Nanobody design against a Bacteroidota gliding motility-associated protein

The starting design was a nanobody (VHH) that lay across several strands and a neighbouring loop of its target, a gliding motility-associated C-terminal domain-containing protein from Bacteroidota. The sequence used may be just one domain of that protein.

Target sequence: MIQNETEETEIRQPTFSIPNIFTPNGDNINDFFVIEQIPDIESSHLYIYNLSGRVLYEKMNYKNDWNGNHLPDGVYLYIYKFIYKGNEFIRKGTLTIKRR

Starting design: QVQLQESGGGLVQAGGSLRLSCKASGIILSRYLGTWYRQAPGKERELVALITPAGHTITVDSVKGRFTISRDNVQNTVYLEMNNLKPEDTAVYYCNAFYVGQGLDYWGQGTQVTVSS

A model of the two together, with the target as the first chain:
Amino acid sequence: MIQNETEETEIRQPTFSIPNIFTPNGDNINDFFVIEQIPDIESSHLYIYNLSGRVLYEKMNYKNDWNGNHLPDGVYLYIYKFIYKGNEFIRKGTLTIKRR
Amino acid sequence: QVQLQESGGGLVQAGGSLRLSCKASGIILSRYLGTWYRQAPGKERELVALITPAGHTITVDSVKGRFTISRDNVQNTVYLEMNNLKPEDTAVYYCNAFYVGQGLDYWGQGTQVTVSS
Repeated sequence: MIQNETEETEIRQPTFSIPNIFTPNGDNINDFFVIEQIPDIESSHLYIYNLSGRVLYEKMNYKNDWNGNHLPDGVYLYIYKFIYKGNEFIRKGTLTIKRR
Repeated sequence: QVQLQESGGGLVQAGGSLRLSCKASGIILSRYLGTWYRQAPGKERELVALITPAGHTITVDSVKGRFTISRDNVQNTVYLEMNNLKPEDTAVYYCNAFYVGQGLDYWGQGTQVTVSS
């Protein structure tokens, strides 16, 4: 009885990769912030903040096309909000921009 | 020693309100990303709301309009104001402080919120 109650109803956060570094130096290697695409992501909203928590980049339905713009090398905060199988999830982490 | 202390949880009827507090010692909480998470029995812990050092807030859509995150820098405290509570809001609520520059996470012990129908 006890085992059966927890298996059936939970939509768990999906497993996928969000990198903590990319190198937008124009060599065609890691020039963009690429979030692993998985099936059943219905929508997304990406935020990038500086260390003081000010929004530097914001994108609805992110298309893996952000090259860090003119941001200096350093550490940033990403927040990735997404809908997966009708449920909302938020991932947060650090992101290093390193051109050299 | 860094410590985050949650308070304000309890038992409340559906439609009721609670205000959770997360008081910090050992850090200046306003320099951190302040976050409330919750974990219902048998479920994964989920992020509910966050506030950045600059005051930008993000709230999950399921509680948007009902829950408000805020901060009092003098009291070194982050709040979660919860209105129009529903039984599905029943969970242990955890405070988290995250310092982006050093990747440091601090967690409180959690406070139970129980919403009866």

Numbering runs sequentially along each chain and follows no antibody scheme, and all mutations are in the binder. The structures and binding effects described here are computed estimates that experiments have yet to confirm.

The binder's CDR2 met the target's loop at Ser52 and Gly53 and extended over target Tyr47, Tyr49 and Ile79. CDR1 and CDR3 shared target Leu77, while binder Tyr37 and Asn96 hydrogen bonded to target Lys92. The framework added contacts around target Arg12, Lys81, Glu88 and Ile90. Each design was made from the best one so far, called the baseline, and compared with it.

The first design, p.Leu33Tyr + p.His56Ile, was predicted to weaken binding. In the baseline, Leu33 in CDR1 rested against target Leu77, and His56 in CDR2 lay against target Tyr47, Tyr49 and Val55, hydrogen bonding to Tyr49. The variant could not be placed reliably on the target. Tyrosine adds bulk and isoleucine cannot make the side-chain hydrogen bond, so either mutation could have been responsible.

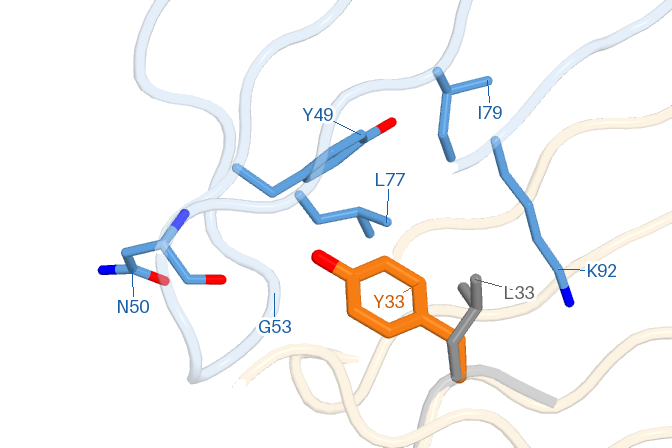
p.Leu33Tyr laid onto the earlier pose near target Tyr49, Leu77 and Ile79, with the old side chain gray, the new one orange and target residues blue. Dashes in these pictures mark polar contacts in a single prediction; the text goes by what most predictions agree on, which may be fewer bonds.

With p.Thr35Ser + p.Ile58Leu, predicted affinity fell. Thr35 in CDR1 had only grazed target Lys92, whereas Ile58 in CDR2 sat against target Tyr47 and Ile79. No dependable pose emerged. Both substitutions are conservative, which suggested that side-chain shape mattered at one or both sites.

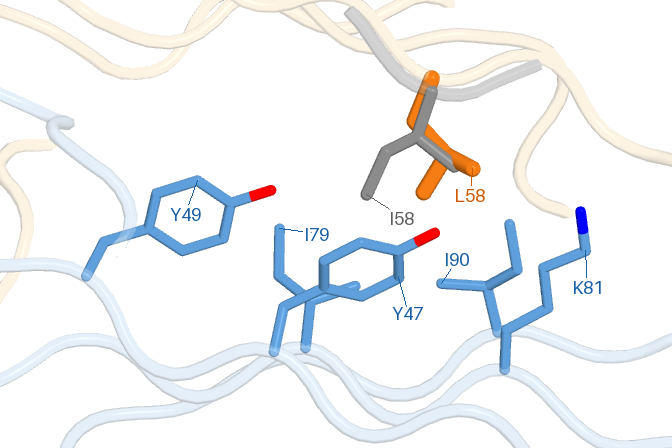
p.Ile58Leu laid onto the earlier pose near target Tyr47, Tyr49 and Ile79.

The single mutation p.His56Thr was expected to reduce affinity, and its binding mode was uncertain. Threonine is polar but short, and probably could replace neither the histidine ring's contact with the target tyrosines nor its hydrogen bond to target Tyr49.

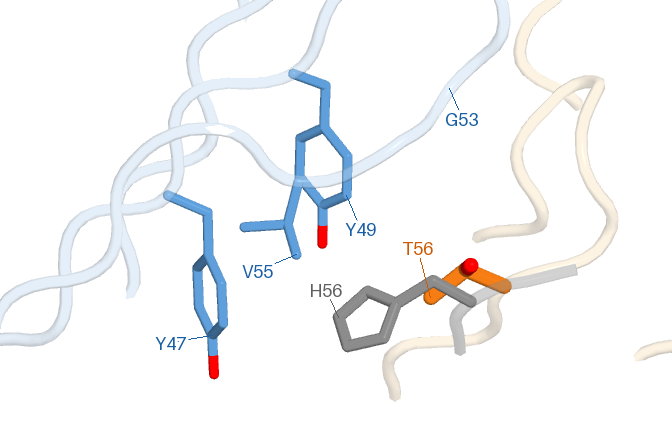
p.His56Thr beside target Tyr47, Tyr49 and Val55.

In CDR3, p.Gly101Ala was predicted to boost binding. Glycine had scarcely reached target Leu51, and alanine settled against it. The added methyl group plausibly supplied a little hydrophobic contact, and it may also have made the loop less flexible. This design became the baseline.

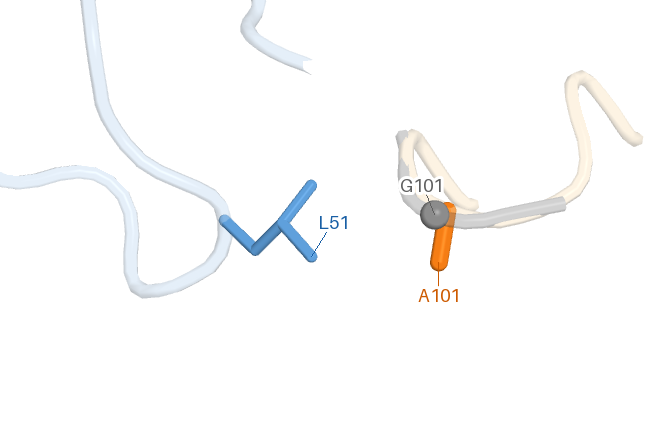
p.Gly101Ala beside target Leu51.

Next, p.Ile58Pro was predicted to diminish binding sharply, and it left the pose unresolved. Proline has less reach toward target Tyr47 and Ile79 than isoleucine. It also removes a backbone NH and restricts the chain, which may have distorted this end of CDR2.

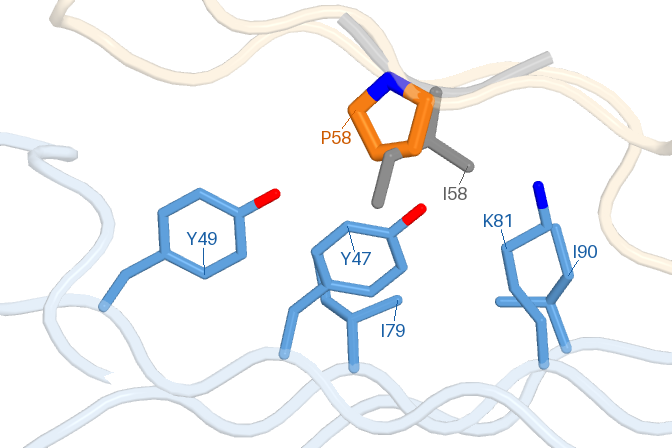
p.Ile58Pro near target Tyr47, Ile79 and Lys81.

Predicted affinity fell steeply for p.Leu33Ile + p.Ala54Gly. Leu33 had contacted target Leu77, while Ala54 in CDR2 made a backbone-to-backbone hydrogen bond with target Ser52 and touched target Gly53 and Arg54. The variant found no reliable placement. Glycine could have loosened the CDR2 turn, or isoleucine could have fitted poorly, and this design did not separate the two.

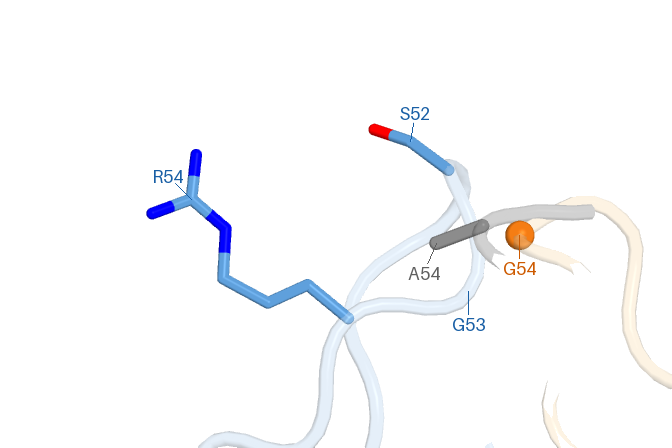
p.Ala54Gly beside target Ser52, Gly53 and Arg54.

The mutation p.Leu33Val was expected to enhance affinity. The shorter valine only brushed target Leu77 and Lys92. Elsewhere, binder Phe98 gained contact with target Gly93, and binder Val60 lost contact with target Ile90. A smaller residue may have let neighbouring CDR3 settle differently, though the contacts gave no clear explanation. Val33 was carried forward.

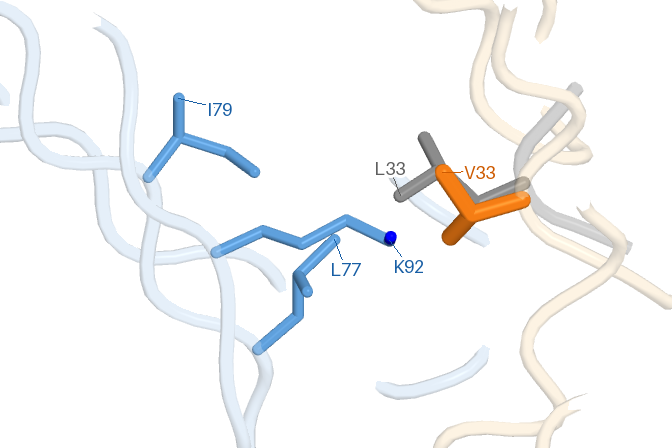
p.Leu33Val near target Leu77, Ile79 and Lys92.

In CDR2, p.Leu50Phe + p.Ala54Val was predicted to weaken binding. Phe50 kept leucine's contact with target Ile79 and added target Tyr49. Val54 kept the backbone bond to target Ser52 and now leaned on that residue as well as target Gly53. Binder Thr35 gained a hydrogen bond to target Lys92, but binder Arg45 lost its backbone bond to target Gln13, and binder Phe98 left target Gly93. The extra bulk may have shifted the nanobody at a net cost.

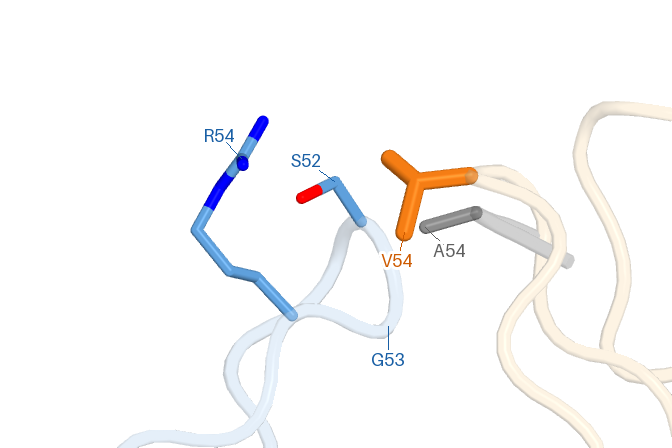
p.Ala54Val beside target Ser52, Gly53 and Arg54.

For p.Tyr32His + p.Thr57Ile, predicted affinity rose. Neither position 32 in CDR1 nor position 57 in CDR2 touched the target consistently, before or after, so contacts did not account for the gain. An indirect effect on loop shape was possible. Both mutations entered the baseline.

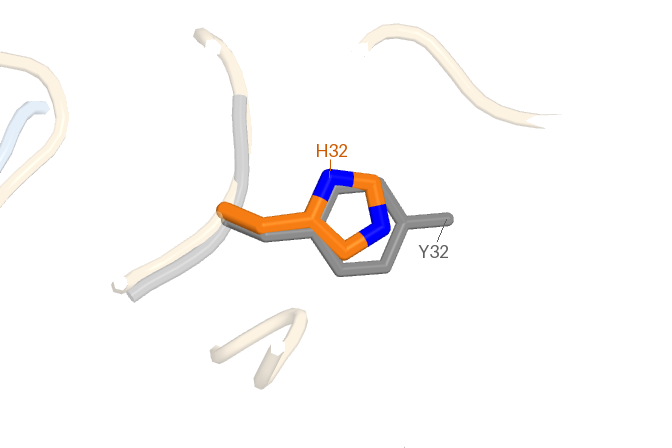
p.Tyr32His, with no target residue close enough to be drawn.

The CDR3 pair p.Phe98Leu + p.Gly103Asn was predicted to strengthen binding. Leu98 kept phenylalanine's contacts with target Lys92 and Thr94 but gave up target Leu77 and Gly93. Where glycine had just skimmed target Thr94, Asn103 lay against it and made a hydrogen bond, a natural pairing of amide and hydroxyl.

Binder Thr35 also gained a hydrogen bond to target Lys92, and binder Leu47 and Val60 picked up target Lys92 and Ile90, respectively. Binder Glu44 lost its contact with target Arg12 and its bond to the target Gln13 backbone. The gain could not be assigned to either mutation alone, and both were kept.

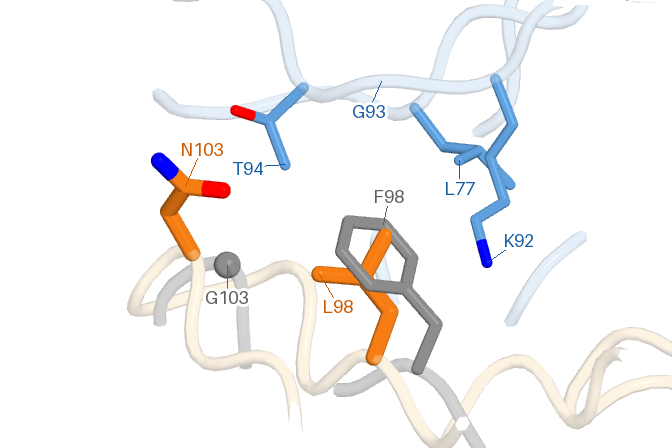
p.Phe98Leu + p.Gly103Asn near target Leu77, Lys92, Gly93 and Thr94.

The mutation p.Val33Ile was expected to reduce affinity greatly. Valine by now sat against target Leu77 and Lys92, and isoleucine touched the same residues, so the contacts left the loss unexplained. Since the starting design had accommodated leucine, which is the same size, isoleucine's combination of length and branching near the backbone may have been the difficulty.

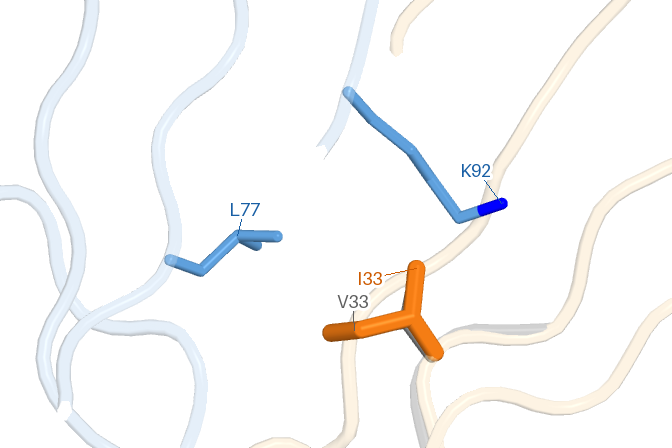
p.Val33Ile beside target Leu77 and Lys92.

In CDR2, p.Thr52Ser was predicted to diminish binding. Threonine had rested on target Gly53 and hydrogen bonded to its backbone. Serine lost that bond and hardly touched the glycine, and binder Pro53 came away from target Ser52. Threonine's methyl group probably helped hold its hydroxyl in position against the target loop.

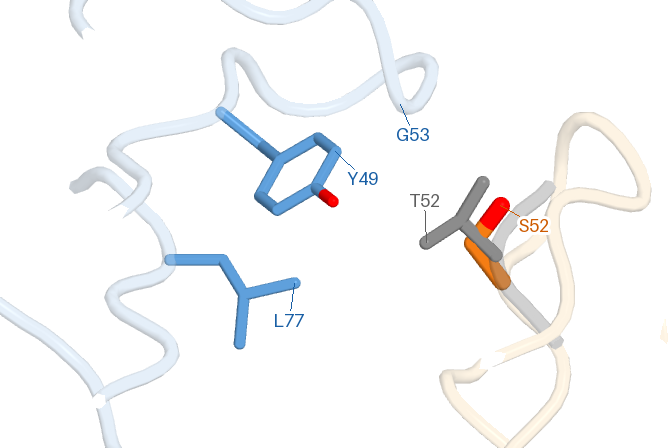
p.Thr52Ser near target Tyr49, Gly53 and Leu77.

With p.His56Val + p.Ile58Lys, predicted affinity fell a long way. In this baseline, His56 contacted target Tyr49, and Ile58 contacted target Tyr47, Ile79 and Lys81. The variant had no trustworthy pose. Valine removed the ring, and lysine would have put a positive charge on a largely hydrophobic patch beside target Lys81. Either could have contributed.

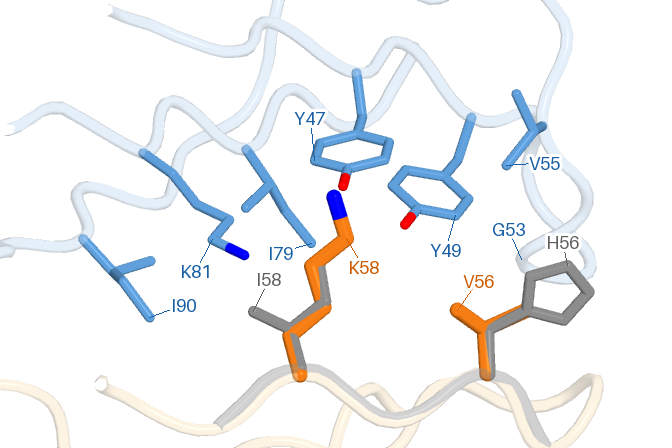
p.His56Val + p.Ile58Lys laid onto the earlier pose near target Tyr47, Tyr49, Ile79 and Lys81.

In CDR3, p.Val100Glu was predicted to weaken binding severely. Valine had nestled among target Leu51, Val75, Tyr76 and Leu77, and with glutamate the complex could not be modelled with confidence. Burying a carboxylate among these residues would cost it its surrounding water without offering a compensating charge.

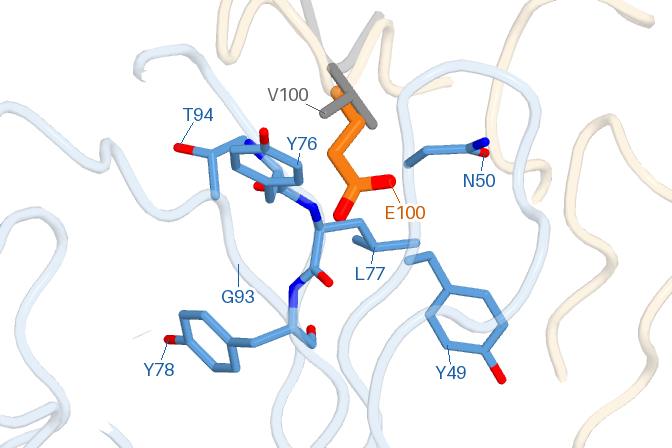
p.Val100Glu laid onto the earlier pose near target Tyr76, Leu77 and Thr94.

The combination p.Leu50Ile + p.Asn103Gln was expected to enhance affinity. Ile50 retained the contact with target Ile79 and also reached target Lys92. Gln103 kept the contact and hydrogen bond with target Thr94, touched target Val75 and hydrogen bonded to target Thr96. Glutamine's extra methylene apparently let it span the threonines, although both mutations added contacts and either could have driven the gain. This design became the baseline.

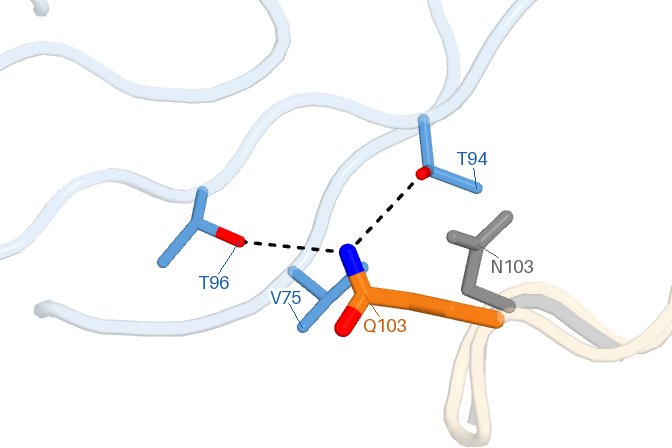
p.Asn103Gln beside target Val75, Thr94 and Thr96.

Predicted affinity fell with p.Leu98Tyr + p.Val100Tyr. Tyr98 touched target Leu77 and Gly93 in addition to Lys92, and hydrogen bonded to target Thr94. Tyr100 gave up target Val75 but reached target Asn50, bonding to the backbone of target Asn50, Leu51 and Gly53 and, through its own backbone, to target Thr94.

Binder Glu44 regained target Arg12 and Gln13, and binder Pro53 met target Gly53. However, binder Thr35, Leu47 and Ile50 all lost their hold on target Lys92. The large rings may have tilted the nanobody away from that lysine, outweighing the new hydrogen bonds.

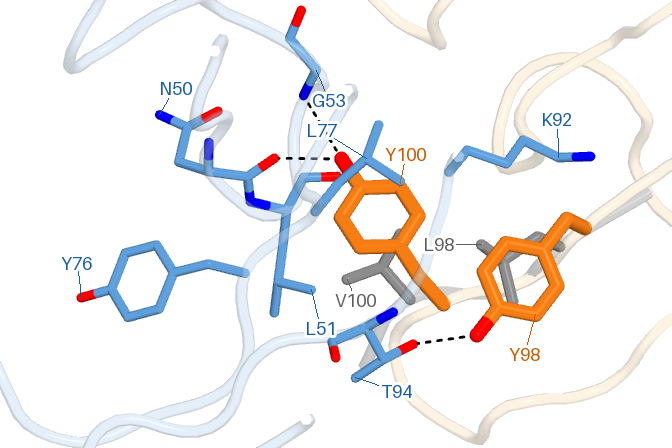
p.Leu98Tyr + p.Val100Tyr near target Asn50, Leu51, Leu77, Lys92 and Thr94.

The design with p.Thr52Met + p.Val100Ala was predicted to diminish binding. Met52 still touched target Tyr49 but lost target Gly53, having no hydroxyl for the hydrogen bond. Binder Pro53 and Ala54 also let go of the target loop. Ala100 made only glancing contact with target Leu51, Val75 and Thr94, probably underfilling the space valine had occupied. Both sites loosened, so the loss could not be pinned on one.

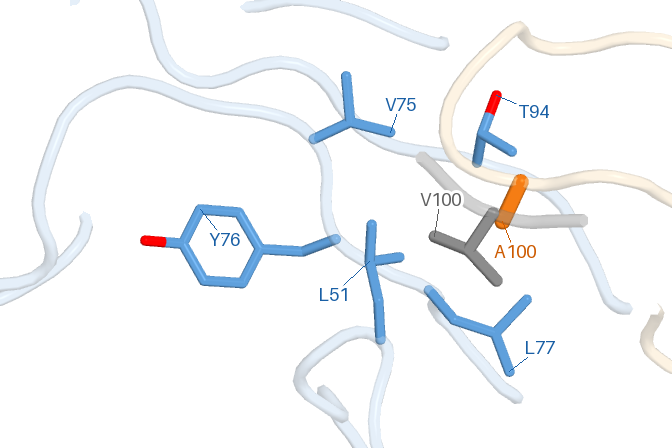
p.Val100Ala near target Leu51, Val75, Tyr76 and Leu77.

With p.Ala101Leu + p.Gln103Ser, predicted affinity stayed about level. Leu101 contacted target Leu51, as alanine had. Ser103 kept the contact and hydrogen bond with target Thr94 but no longer reached target Val75 or Thr96. Either both positions were tolerant or the effects cancelled. The baseline was retained.

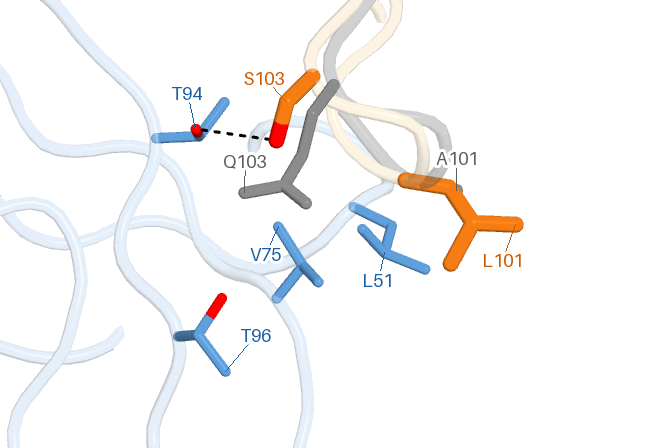
p.Ala101Leu + p.Gln103Ser near target Leu51, Val75, Thr94 and Thr96.

In CDR2, p.Ile50Ala + p.Thr59Val was expected to reduce affinity substantially. Ile50 had lain against target Ile79 and Lys92, whereas Thr59 only skirted target Glu88 and Ile90. The variant's position on the target remained uncertain. A gap left by alanine was a plausible cause, but an effect of losing the threonine hydroxyl could not be excluded.

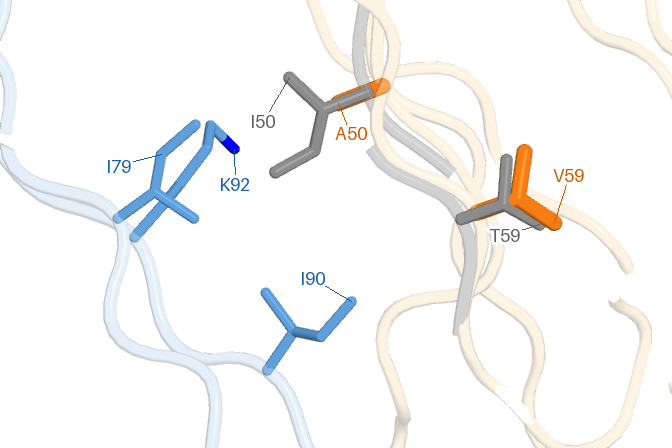
p.Ile50Ala + p.Thr59Val laid onto the earlier pose near target Ile79, Ile90 and Lys92.

The best design overall was the baseline established by p.Leu50Ile + p.Asn103Gln. Relative to the start, it carried p.Tyr32His + p.Leu33Val + p.Leu50Ile + p.Thr57Ile + p.Phe98Leu + p.Gly101Ala + p.Gly103Gln. It was predicted to bind far more strongly than the starting design, and its interface was modelled with confidence.

Final design: QVQLQESGGGLVQAGGSLRLSCKASGIILSRHVGTWYRQAPGKERELVAIITPAGHIITVDSVKGRFTISRDNVQNTVYLEMNNLKPEDTAVYYCNALYVAQQLDYWGQGTQVTVSS

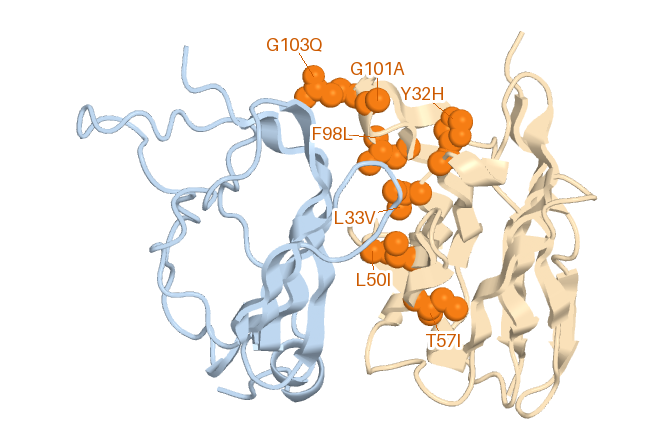
The whole final complex, with the target in pale blue, the binder in pale orange and the side chains that differ from the start as orange spheres.

The predictions favored moderately sized aliphatic side chains over the target's strands. In the binder, this meant Val33 against target Leu77, Ile50 and Ile58 against target Ile79, Leu98 against target Lys92 and Thr94, and Val100 in the patch formed by target Leu51, Val75, Tyr76 and Leu77. A small hydrophobic residue at binder position 101 covered target Leu51, and a larger one brought no evident benefit in the pair tested.

The favored polar contacts surrounded these. Binder Thr52 and Ala54 held the target loop through its backbone, and binder His56 offered a ring and a hydrogen bond to target Tyr49. Target Lys92 bonded to binder Thr35, Tyr37 and Asn96, while a neutral polar residue at binder position 103 paired with target Thr94. At the edges, the framework met target Glu10, Arg12, Gln13, Glu88 and Ile90, although those contacts were never tested by direct mutation.

Among single mutations in the binder, the predictions argued against isoleucine at 33, serine at 52, threonine at 56, proline at 58 and glutamate at 100. Evidence from paired mutations was less direct, but it discouraged aromatic bulk at 50 or at 98 and 100 together, alanine at 50 or 100, and other replacements of Thr52, Ala54, His56 or Ile58. Overall, the predictions favored a close fit that kept both the target loop and target Lys92 engaged, and extra contacts alone did not ensure a better design.